The target was a gamma-glutamylcyclotransferase AIG2-like domain-containing protein from Granulicella.

Target sequence: MKEGLFVYGTLHPDHAPEEIKSVVRSMVPVGKGTVVGNVHDLGEYPALVLTGKRNQRVHGSVFSLPDDPNALKALDQYEEFQPDDPEKSLFVRSKRTVTLADGTRKRCWVYIYNQELPQAS

Starting antibody Fv, with VH and VL each numbered sequentially: VH: QVELVQSGAEVKKPGESLKISCKGSGYSFTFYVLGWVRQAPGKGLEWMGIIFPDEDDTRYSPSFQGQVTISADKSISTAYLQWSSLKASDTAMYYCARVNTNNSIGDFAYWGQGTLVTVSS VL: DIALTQPASVSGSPGQSITISCTGTSSDVEGDNPISWYQQHPGKAPKLMIYEDNARPSGVSNRFSGSKSGNTASLTISGLQAEDEADYYCSSADDEDLIVVFGGGTKLTVL

Backbone model:
């Protein structure tokens, strides 16, 4: 069974940076959906974070990942996810429940921001 | 280094109130979910609930809803577990624990030393 | 009710491999939810050994491995050592309903 990836930012095939474009274009669209969370605009990229409020939802798209183990490795490197040391990661890849547009639920990989958010000063 | 330091052991009588504490240091207190876990003498681990300290949101196990209060004071990086009226069955070790990453609610990577609460008539 | 069932005890000899099982009561929720494993020595706080079914935190020996198939998660300890004698707990987390559950625990004896 191919695993899903929930995309809410720069990993979308229409916007993918050149260094990962071949991996991202090999993904197959599944549909639009939402996850529980909140997105902060950091300027350079959007940052999804966990919330205790289930009614806060992030909109995005689900793609099926290719049957190539190097695809996830390349995405992890781009997102700066360190599987052996997640606390040092810029983004952490974690499974989350995605609610698709038809109301069905699917557990998908999501890259979640793992740094402190900037504070206004 | 991440550290959770809990308040000292308590010896109480049934019907008394109690508030125990868990002070976090070495990390951004509001960035991570913090949980409370009970372990009665000779028994297993029981999840009591979690708090999102930045939002001051709590979720309780159904078994503990209405039995205890979880709270936090983020200005001093401290979480609390509180009873209004202790019972003998509240005799247990109580741990606070912090999640591994900002994207999880239940992979507790850092634990306090525990607070032994003894309630006897 | 969501519950995680573990054997009460397991035993093994030094150098052998052992496996501790953790079975959920519902394949819809617990089969899909991530499983964590904790080690607890007497008088000590639990230590996270495995999260997200099979990931090891920094500082955990590669002798510990996690897997999941259907509604059953497994913790495997290879090259069993005396210090592995402890209680082991599985745990399931539901990120939609924000609920965490612990299994009943398994006492590992090294003979």
């Amino acid at each position: 069974m191919k695993e899903g990836l929930f995309v809410y930012g720069t990993l979308h095939p229409d916007h993918a940076p050149e260094e990962i474009k071949s991996v991202v274009r090999s993904m197959v669209p599944v549909g639009k959906g939402t996850v529980v969370g909140n997105v902060h605009d950091l300027g350079e990229y959007p940052a999804l974070v966990l919330t205790g409020k289930r009614n806060q939802r992030v909109h995005g798209s689900v793609f099926s990942l290719p049957d190539d183990p190097n695809a996830l490795k390349a995405l992890d490197q781009y997102e700066e996810f360190q599987p052996d040391d997640p606390e040092k990661s810029l983004f952490v890849r974690s499974k989350r429940t995605v609610t698709l547009a038809d109301g069905t639920r699917k557990r998908c990989w999501v890259y979640i921001y793992n740094q402190e958010l900037p504070q206004a000063s | 280094q991440v550290e959770l330091v809990q308040s000292g052991a308590e010896v109480k009588k049934p019907g008394e109130s109690l508030k125990i504490s868990c002070k976090g240091s070495g990390y951004s207190f509001t960035f991570y979910v913090l949980g409370w876990v009970r372990q009665a003498p000779g028994k297993g681990l029981e999840w009591m609930g979690i708090i999102f300290p930045d939002e001051d949101d709590t979720r309780y196990s159904p078994s503990f809803q209405g039995q205890v209060t979880i709270s936090a004071d983020k200005s001093i990086s401290t979480a609390y577990l509180q009873w209004s009226s202790l019972k003998a069955s509240d005799t247990a070790m109580y741990y606070c624990a912090r999640v591994n990453t900002n994207n999880s609610i239940g992979d507790f990577a850092y634990w306090g030393q525990g607070t032994l609460v003894t309630v006897s008539s | 009710d969501i519950a995680l069932t573990q054997p009460a005890s397991v035993s093994g000899s030094p150098g052998q491999s052992i496996t501790i099982s953790c079975t959920g009561t519902s394949s819809d929720v617990e089969g899909d939810n991530p499983i964590s494993w904790y080690q607890q020595h007497p008088g000590k706080a639990p230590k996270l050994m495995i999260y997200e079914d099979n990931a090891r935190p920094s500082g955990v020996s590669n002798r510990f491995s996690g897997s999941k198939s259907g509604n059953t998660a497994s913790l495997t300890i290879s090259g069993l050592q005396a210090e592995d004698e402890a209680d082991y707990y599985c745990s399931s987390a539901d990120d939609e309903d924000l609920i965490v559950v612990f299994g009943g625990g398994t006492k590992l004896t090294v003979l």

All structures and binding effects described here were computed by a model, so experiments might tell a different story.

The first mutant, VL D32->E, was predicted to be harmless, with no clear advantage over the starting design. In CDR-L1, the aspartate had rested against target R107 and hydrogen-bonded to it through its own backbone. Glutamate, with the same charge and a longer reach, kept the packing but lost the hydrogen bond. Elsewhere, VL E96 gave up its salt bridge to target R105 and gained contact with target T97. The starting design remained the incumbent.

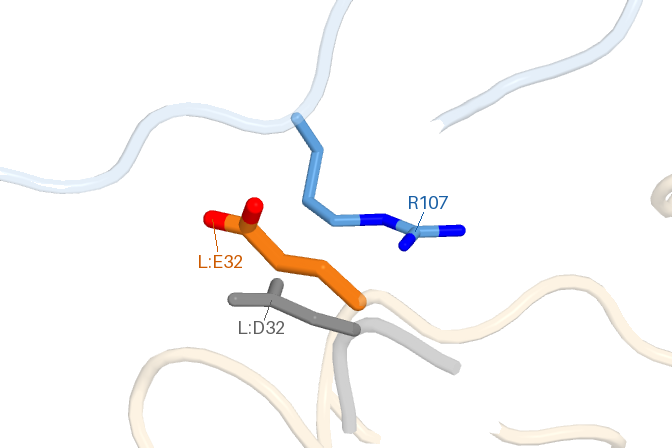
VL D32->E beside target R107, with the old side chain in gray, the new one in orange and target residues in blue. The close-ups each come from a single predicted structure, whose polar contacts are dashed; some don't hold up in repeat predictions, and the text doesn't count them.

VL D95->L was expected to hurt binding. This CDR-L3 aspartate had formed salt bridges with target R96 and R107 and hydrogen bonds with the side chain and backbone of target T97. Leucine is similar in shape but has neither charge nor polar side-chain atoms, which probably made it a poor partner for that patch. The mutant could not be placed reliably on the target, so its contacts were unknown. It was dropped.

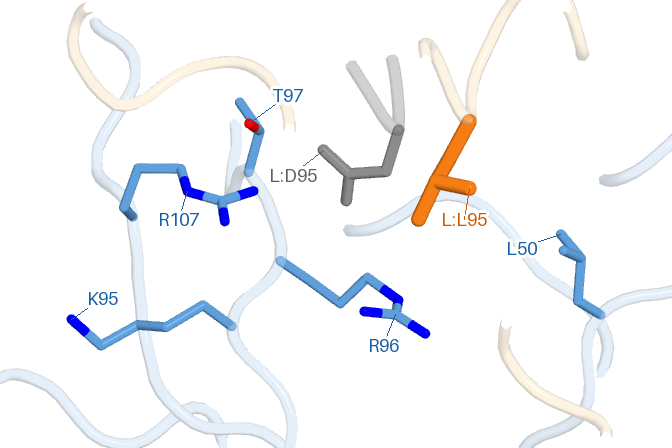
VL D95->L with target L50, K95, R96, T97 and R107.

With VH F52->W/VL D95->L, the antibody was far less likely to bind, by the model. Besides removing the same aspartate, this mutant enlarged a CDR-H2 ring that had lain against target L50, T51 and G52. Again, no dependable bound structure emerged. The larger penalty suggested that tryptophan added a cost, perhaps through its bulk, although it was never examined alone. Neither substitution was kept.

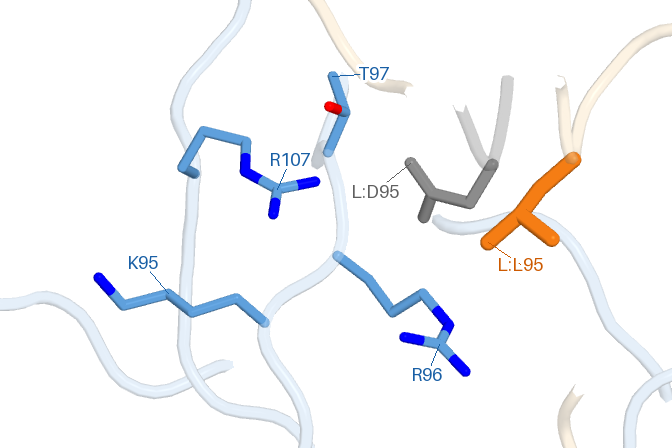
VL D95->L with target K95, R96, T97 and R107.

VH F31->Y was predicted to be tolerated, leaving binding about where it was. The CDR-H1 phenylalanine had lain along target loop residues N114, Q115 and E116, whereas tyrosine, which adds a hydroxyl to the ring, leaned only on E116. The broader contact was apparently dispensable in this background, and the incumbent stayed.

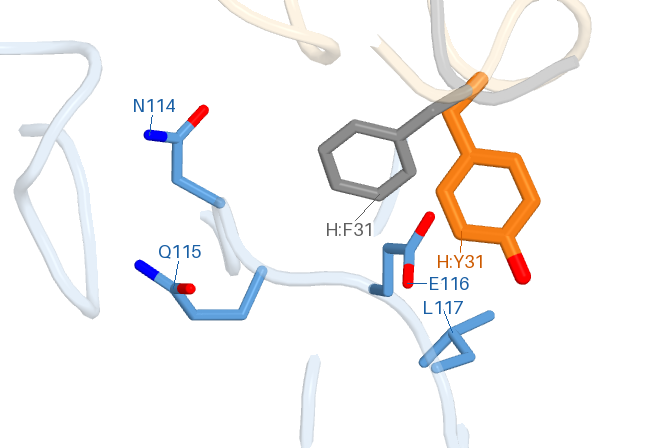
VH F31->Y near target N114, Q115, E116 and L117.

The pair VH N103->V/VL D32->I was predicted to improve binding and became the incumbent. In CDR-H3, asparagine had touched target V92 and I112. Valine sat against target S94 and I112 and preserved the hydrogen bond from its backbone to target R96. A nonpolar side chain plausibly suited the surface around I112 better than an amide, which is costly to pull away from water. In VL, isoleucine still contacted target R107 but lacked the backbone hydrogen bond. Elsewhere, VH D57 settled against target G52 and K53, while VH Y110 lost contact with target E87. Neither substitution was tested alone, so the credit could not be divided.

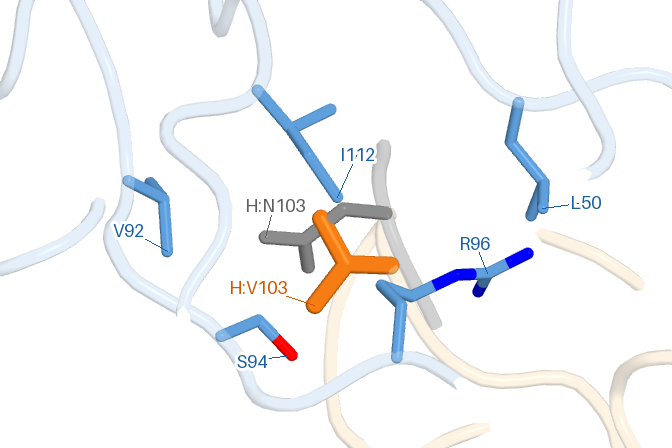
VH N103->V among target L50, V92, S94, R96 and I112.

VH S28->A/VH F31->Y, both in CDR-H1, was predicted to be harmful. Serine had hydrogen-bonded to target E116, and alanine, lacking the hydroxyl, made no lasting contact. The ring at VH position 31 shifted from target N114 and Q115 to E116. Since tyrosine alone had been tolerated, the missing serine bond was the likelier cause, though that earlier comparison used a different background. The pair was discarded.

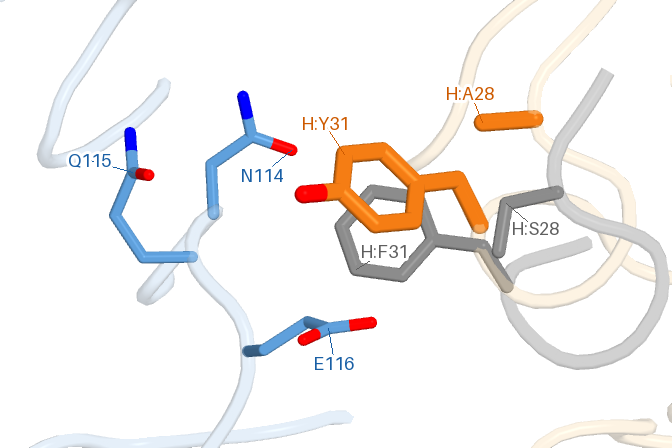
VH S28->A/VH F31->Y with target N114, Q115 and E116.

VH E55->T was expected neither to help nor to hurt. This CDR-H2 glutamate had only grazed target T51 and K53, and the shorter, uncharged threonine found no consistent partner. A few contacts shifted elsewhere, but a residue so loosely engaged probably had little to lose. Glutamate was retained.

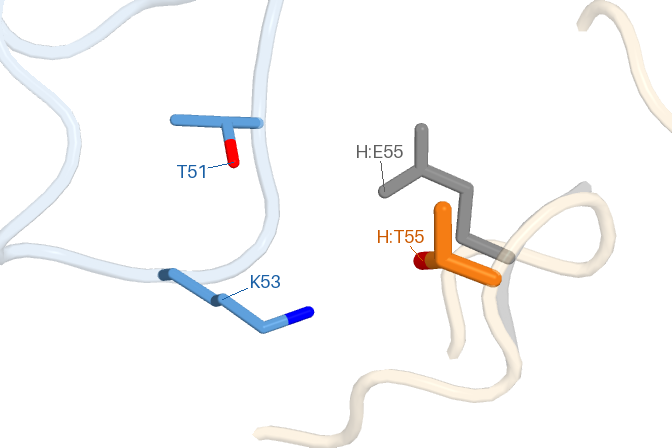
VH E55->T near target T51 and K53.

By the model, VH N100->L made the antibody more likely to bind. The CDR-H3 asparagine had had no stable contact with the target, whereas leucine reached P86 and E87 in a target helix. A proline ring and the methylene groups of glutamate offer nonpolar surface, and covering it probably accounted for the gain. The neighboring VH T101 also came to rest on target P86 and V92, although VH D57 lost its salt bridge to target K53. This mutant became the incumbent.

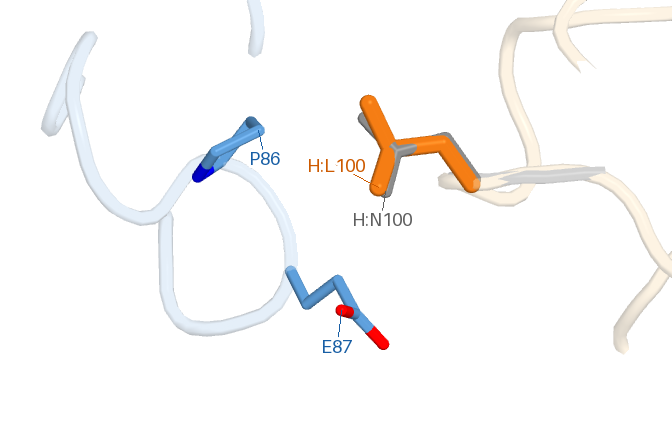
VH N100->L beside target P86 and E87, with the old binder superimposed on the new pose.

VL P57->N was predicted to be neutral. The CDR-L2 proline had lightly brushed target D84, and asparagine held no persistent contact. Nearby, the hydrogen bond between the backbones of VL S58 and target D84 disappeared, as did the contacts of VL Y51 with target P83 and P86. The contacts did not explain why these losses carried no evident cost. The incumbent was unchanged.

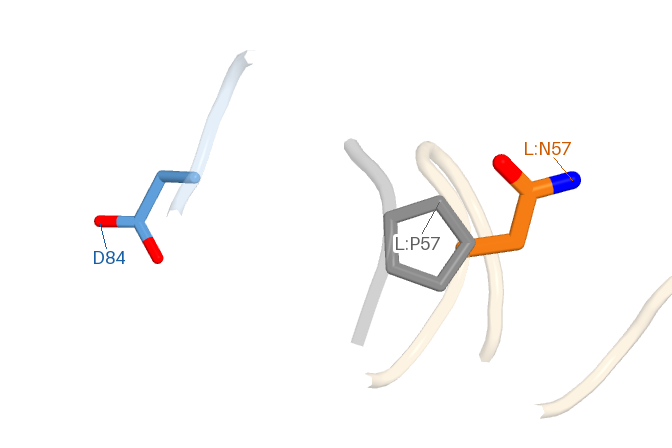
VL P57->N next to target D84.

VH F52->T/VH Y110->L was predicted to impair binding. The phenylalanine had covered target L50, T51 and G52, while the CDR-H3 tyrosine, back in contact in this incumbent, had packed against target E87 and hydrogen-bonded to it. Neither smaller replacement engaged the target steadily, and VH R59 and VH N102 also lost hydrogen bonds. Removing either ring, or both together, could have caused the decline. Both aromatic residues stayed.

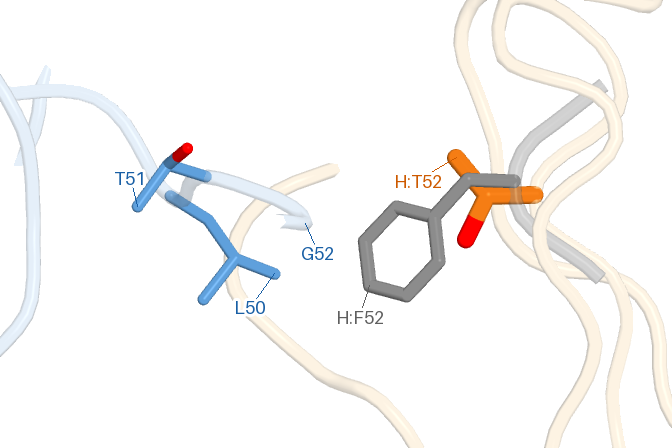
VH F52->T with target L50, T51 and G52.

The combination VL E30->D/VL E96->Y was predicted to be severely damaging. In CDR-L3, E96 had lain against target V36 and T97 and formed salt bridges with target R57 and R105. Tyrosine still hydrogen-bonded to those arginines but could not balance their charge. In CDR-L1, aspartate lost the backbone hydrogen bond that E30 had made to target R107, and VL D28 lost its salt bridge to target R105. Poorer charge pairing with this basic surface was a reasonable explanation, but the two substitutions were not separated. Both were rejected.

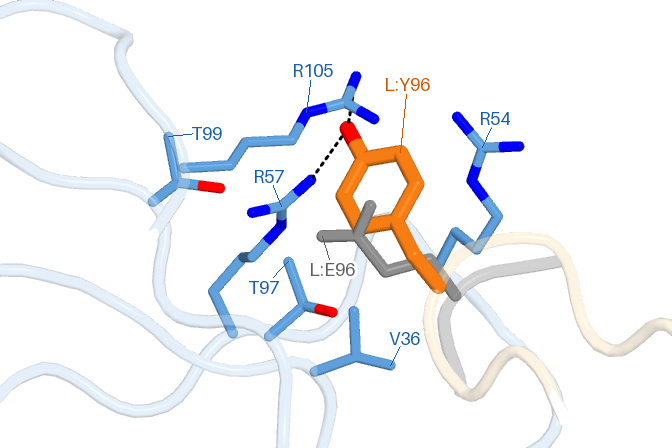
VL E96->Y among target V36, R54, R57, T97, T99 and R105.

Little change in binding was predicted for VH E55->D. In the incumbent of this stage, the glutamate hydrogen-bonded to the backbone of target G52. The shorter aspartate instead formed a salt bridge with target R54, as did VH D57, while VH F52 left target L50, T51 and G52 for that same arginine. CDR-H2 seemed to have exchanged one workable arrangement for another, and the substitution was not adopted.

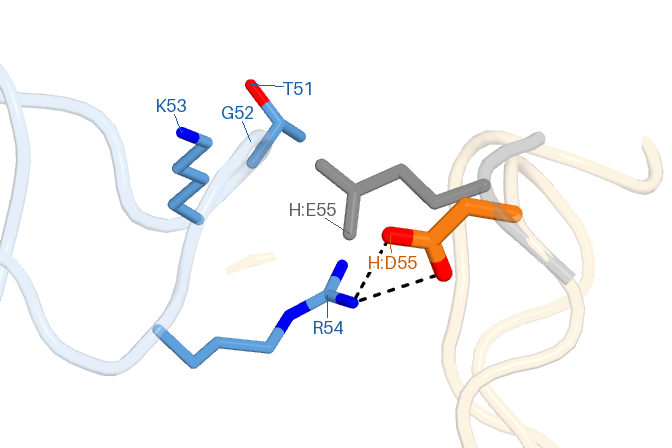
VH E55->D alongside target T51, G52, K53 and R54.

VL V29->E/VL Y51->R was predicted to be tolerated, without benefit. The CDR-L1 valine had contacted target R105, K106 and R107, but glutamate merely skimmed R105, a reminder that nearby opposite charges do not guarantee a salt bridge. At the framework position, arginine kept the tyrosine's contact with target P86 but not its hydrogen bond to the backbone of target P83. Gains elsewhere, including a salt bridge from VH E55 to target K53, may have offset the losses. The incumbent held.

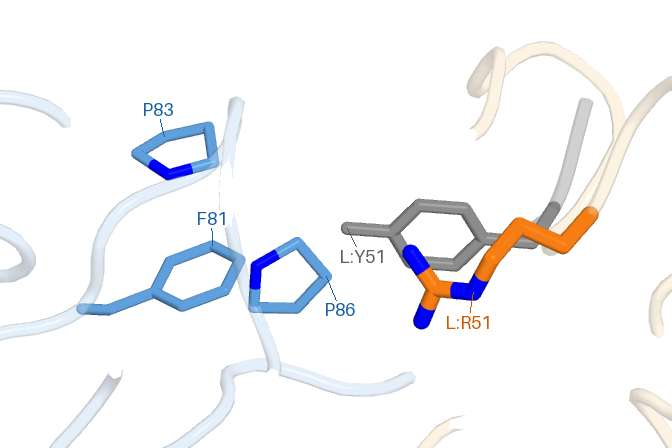
VL Y51->R near target F81, P83 and P86.

VH F52->L was expected to make no real difference to binding. Leucine gave up the ring's packing across target L50, T51 and G52 and only just reached G52, while VL E96 and VL D97 gained salt bridges to target R54. An aromatic residue therefore seemed unnecessary here, at least when other contacts could adjust. This also cautioned against blaming the earlier VH F52->T/VH Y110->L result simply on the missing phenylalanine. Leucine was not carried forward.

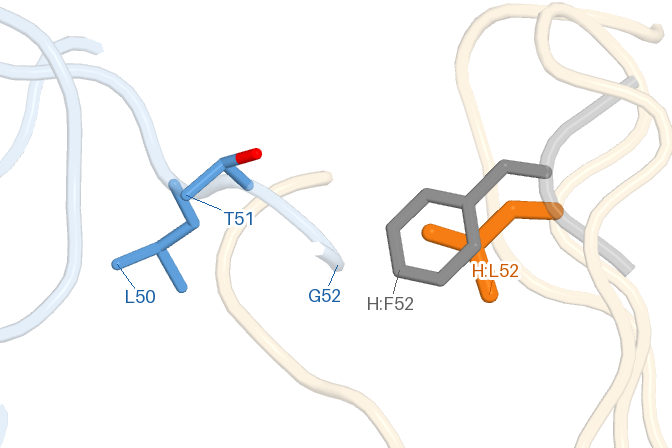
VH F52->L beside target L50, T51 and G52.

VH N102->L was predicted to be advantageous. The CDR-H3 asparagine had hydrogen-bonded through its side chain to the backbone of target Y113, and through its own backbone to target N114. Leucine surrendered the former bond, kept the latter and spread along target N114, Q115 and E116. Even polar residues have carbon-rich stretches, and packing against these apparently outweighed the lost bond. VH V103 also gained contact with target N114, and VH E55 formed a salt bridge with target K53. The mutant took over as incumbent.

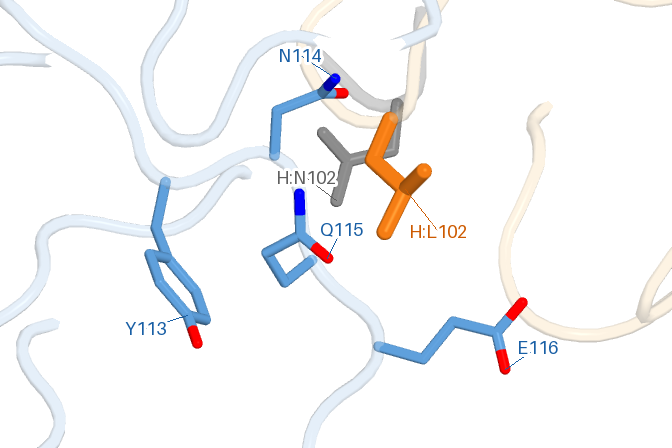
VH N102->L with target Y113, N114, Q115 and E116.

With VL N33->S, the antibody was about as likely to bind as before, by the model. Both asparagine and serine at this CDR-L1 position hydrogen-bonded to target R107, so a hydroxyl appeared able to stand in for the amide. Asparagine was left in place.

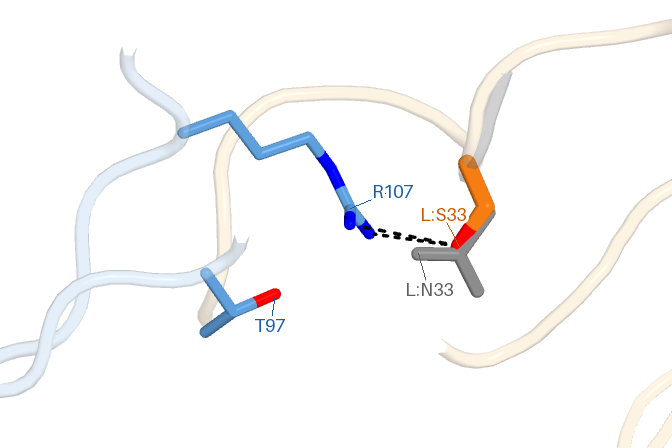
VL N33->S near target T97 and R107.

The best design overall carried VH N100->L/VH N102->L/VH N103->V/VL D32->I. By the model, it was far more likely to bind than the starting design, and its interface was predicted with confidence.

Final sequence: VH: QVELVQSGAEVKKPGESLKISCKGSGYSFTFYVLGWVRQAPGKGLEWMGIIFPDEDDTRYSPSFQGQVTISADKSISTAYLQWSSLKASDTAMYYCARVLTLVSIGDFAYWGQGTLVTVSS VL: DIALTQPASVSGSPGQSITISCTGTSSDVEGINPISWYQQHPGKAPKLMIYEDNARPSGVSNRFSGSKSGNTASLTISGLQAEDEADYYCSSADDEDLIVVFGGGTKLTVL

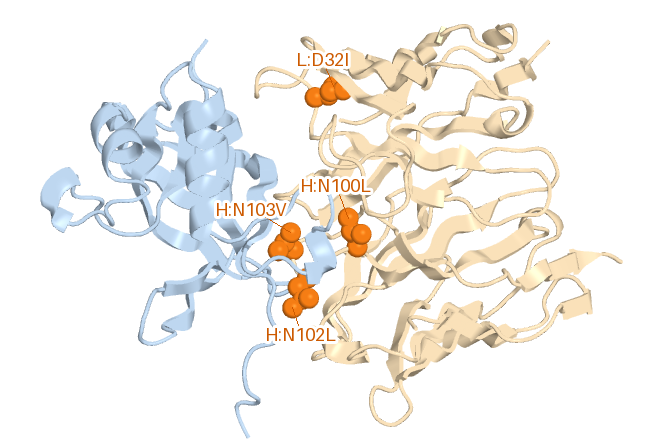
The whole final complex, with the target in pale blue, the binder in pale orange and side chains that differ from the start as orange spheres.

For this target, the predictions favored a nonpolar stretch in CDR-H3 combined with an acidic CDR-L3. Leucine suited VH position 100, against target P86 and E87, and VH position 102, along target N114 to E116, each supported by a single substitution. VH V103 sat against target V92, I112 and N114, although its benefit was seen only together with VL I32. The preferred side chains at VL positions 95 and 96 were carboxylates, with D95 beside target R96 and T97, and E96 paired with target R57 and R105. The favored design also kept the VH S28 hydroxyl at target E116, VH R98 and VH Y110 at target E87, and a small hydrogen-bonding residue at VL position 33 facing target R107.

The predictions argued against leucine at VL position 95, especially alongside tryptophan at VH position 52. They also disfavored removing the VL E96 charge, the VH S28 hydroxyl or the VH Y110 ring, though each of those warnings rested on a double mutant. VH positions 31, 52 and 55 and VL positions 29, 33, 51 and 57 accepted some variation, but none of the alternatives tried there was expected to help.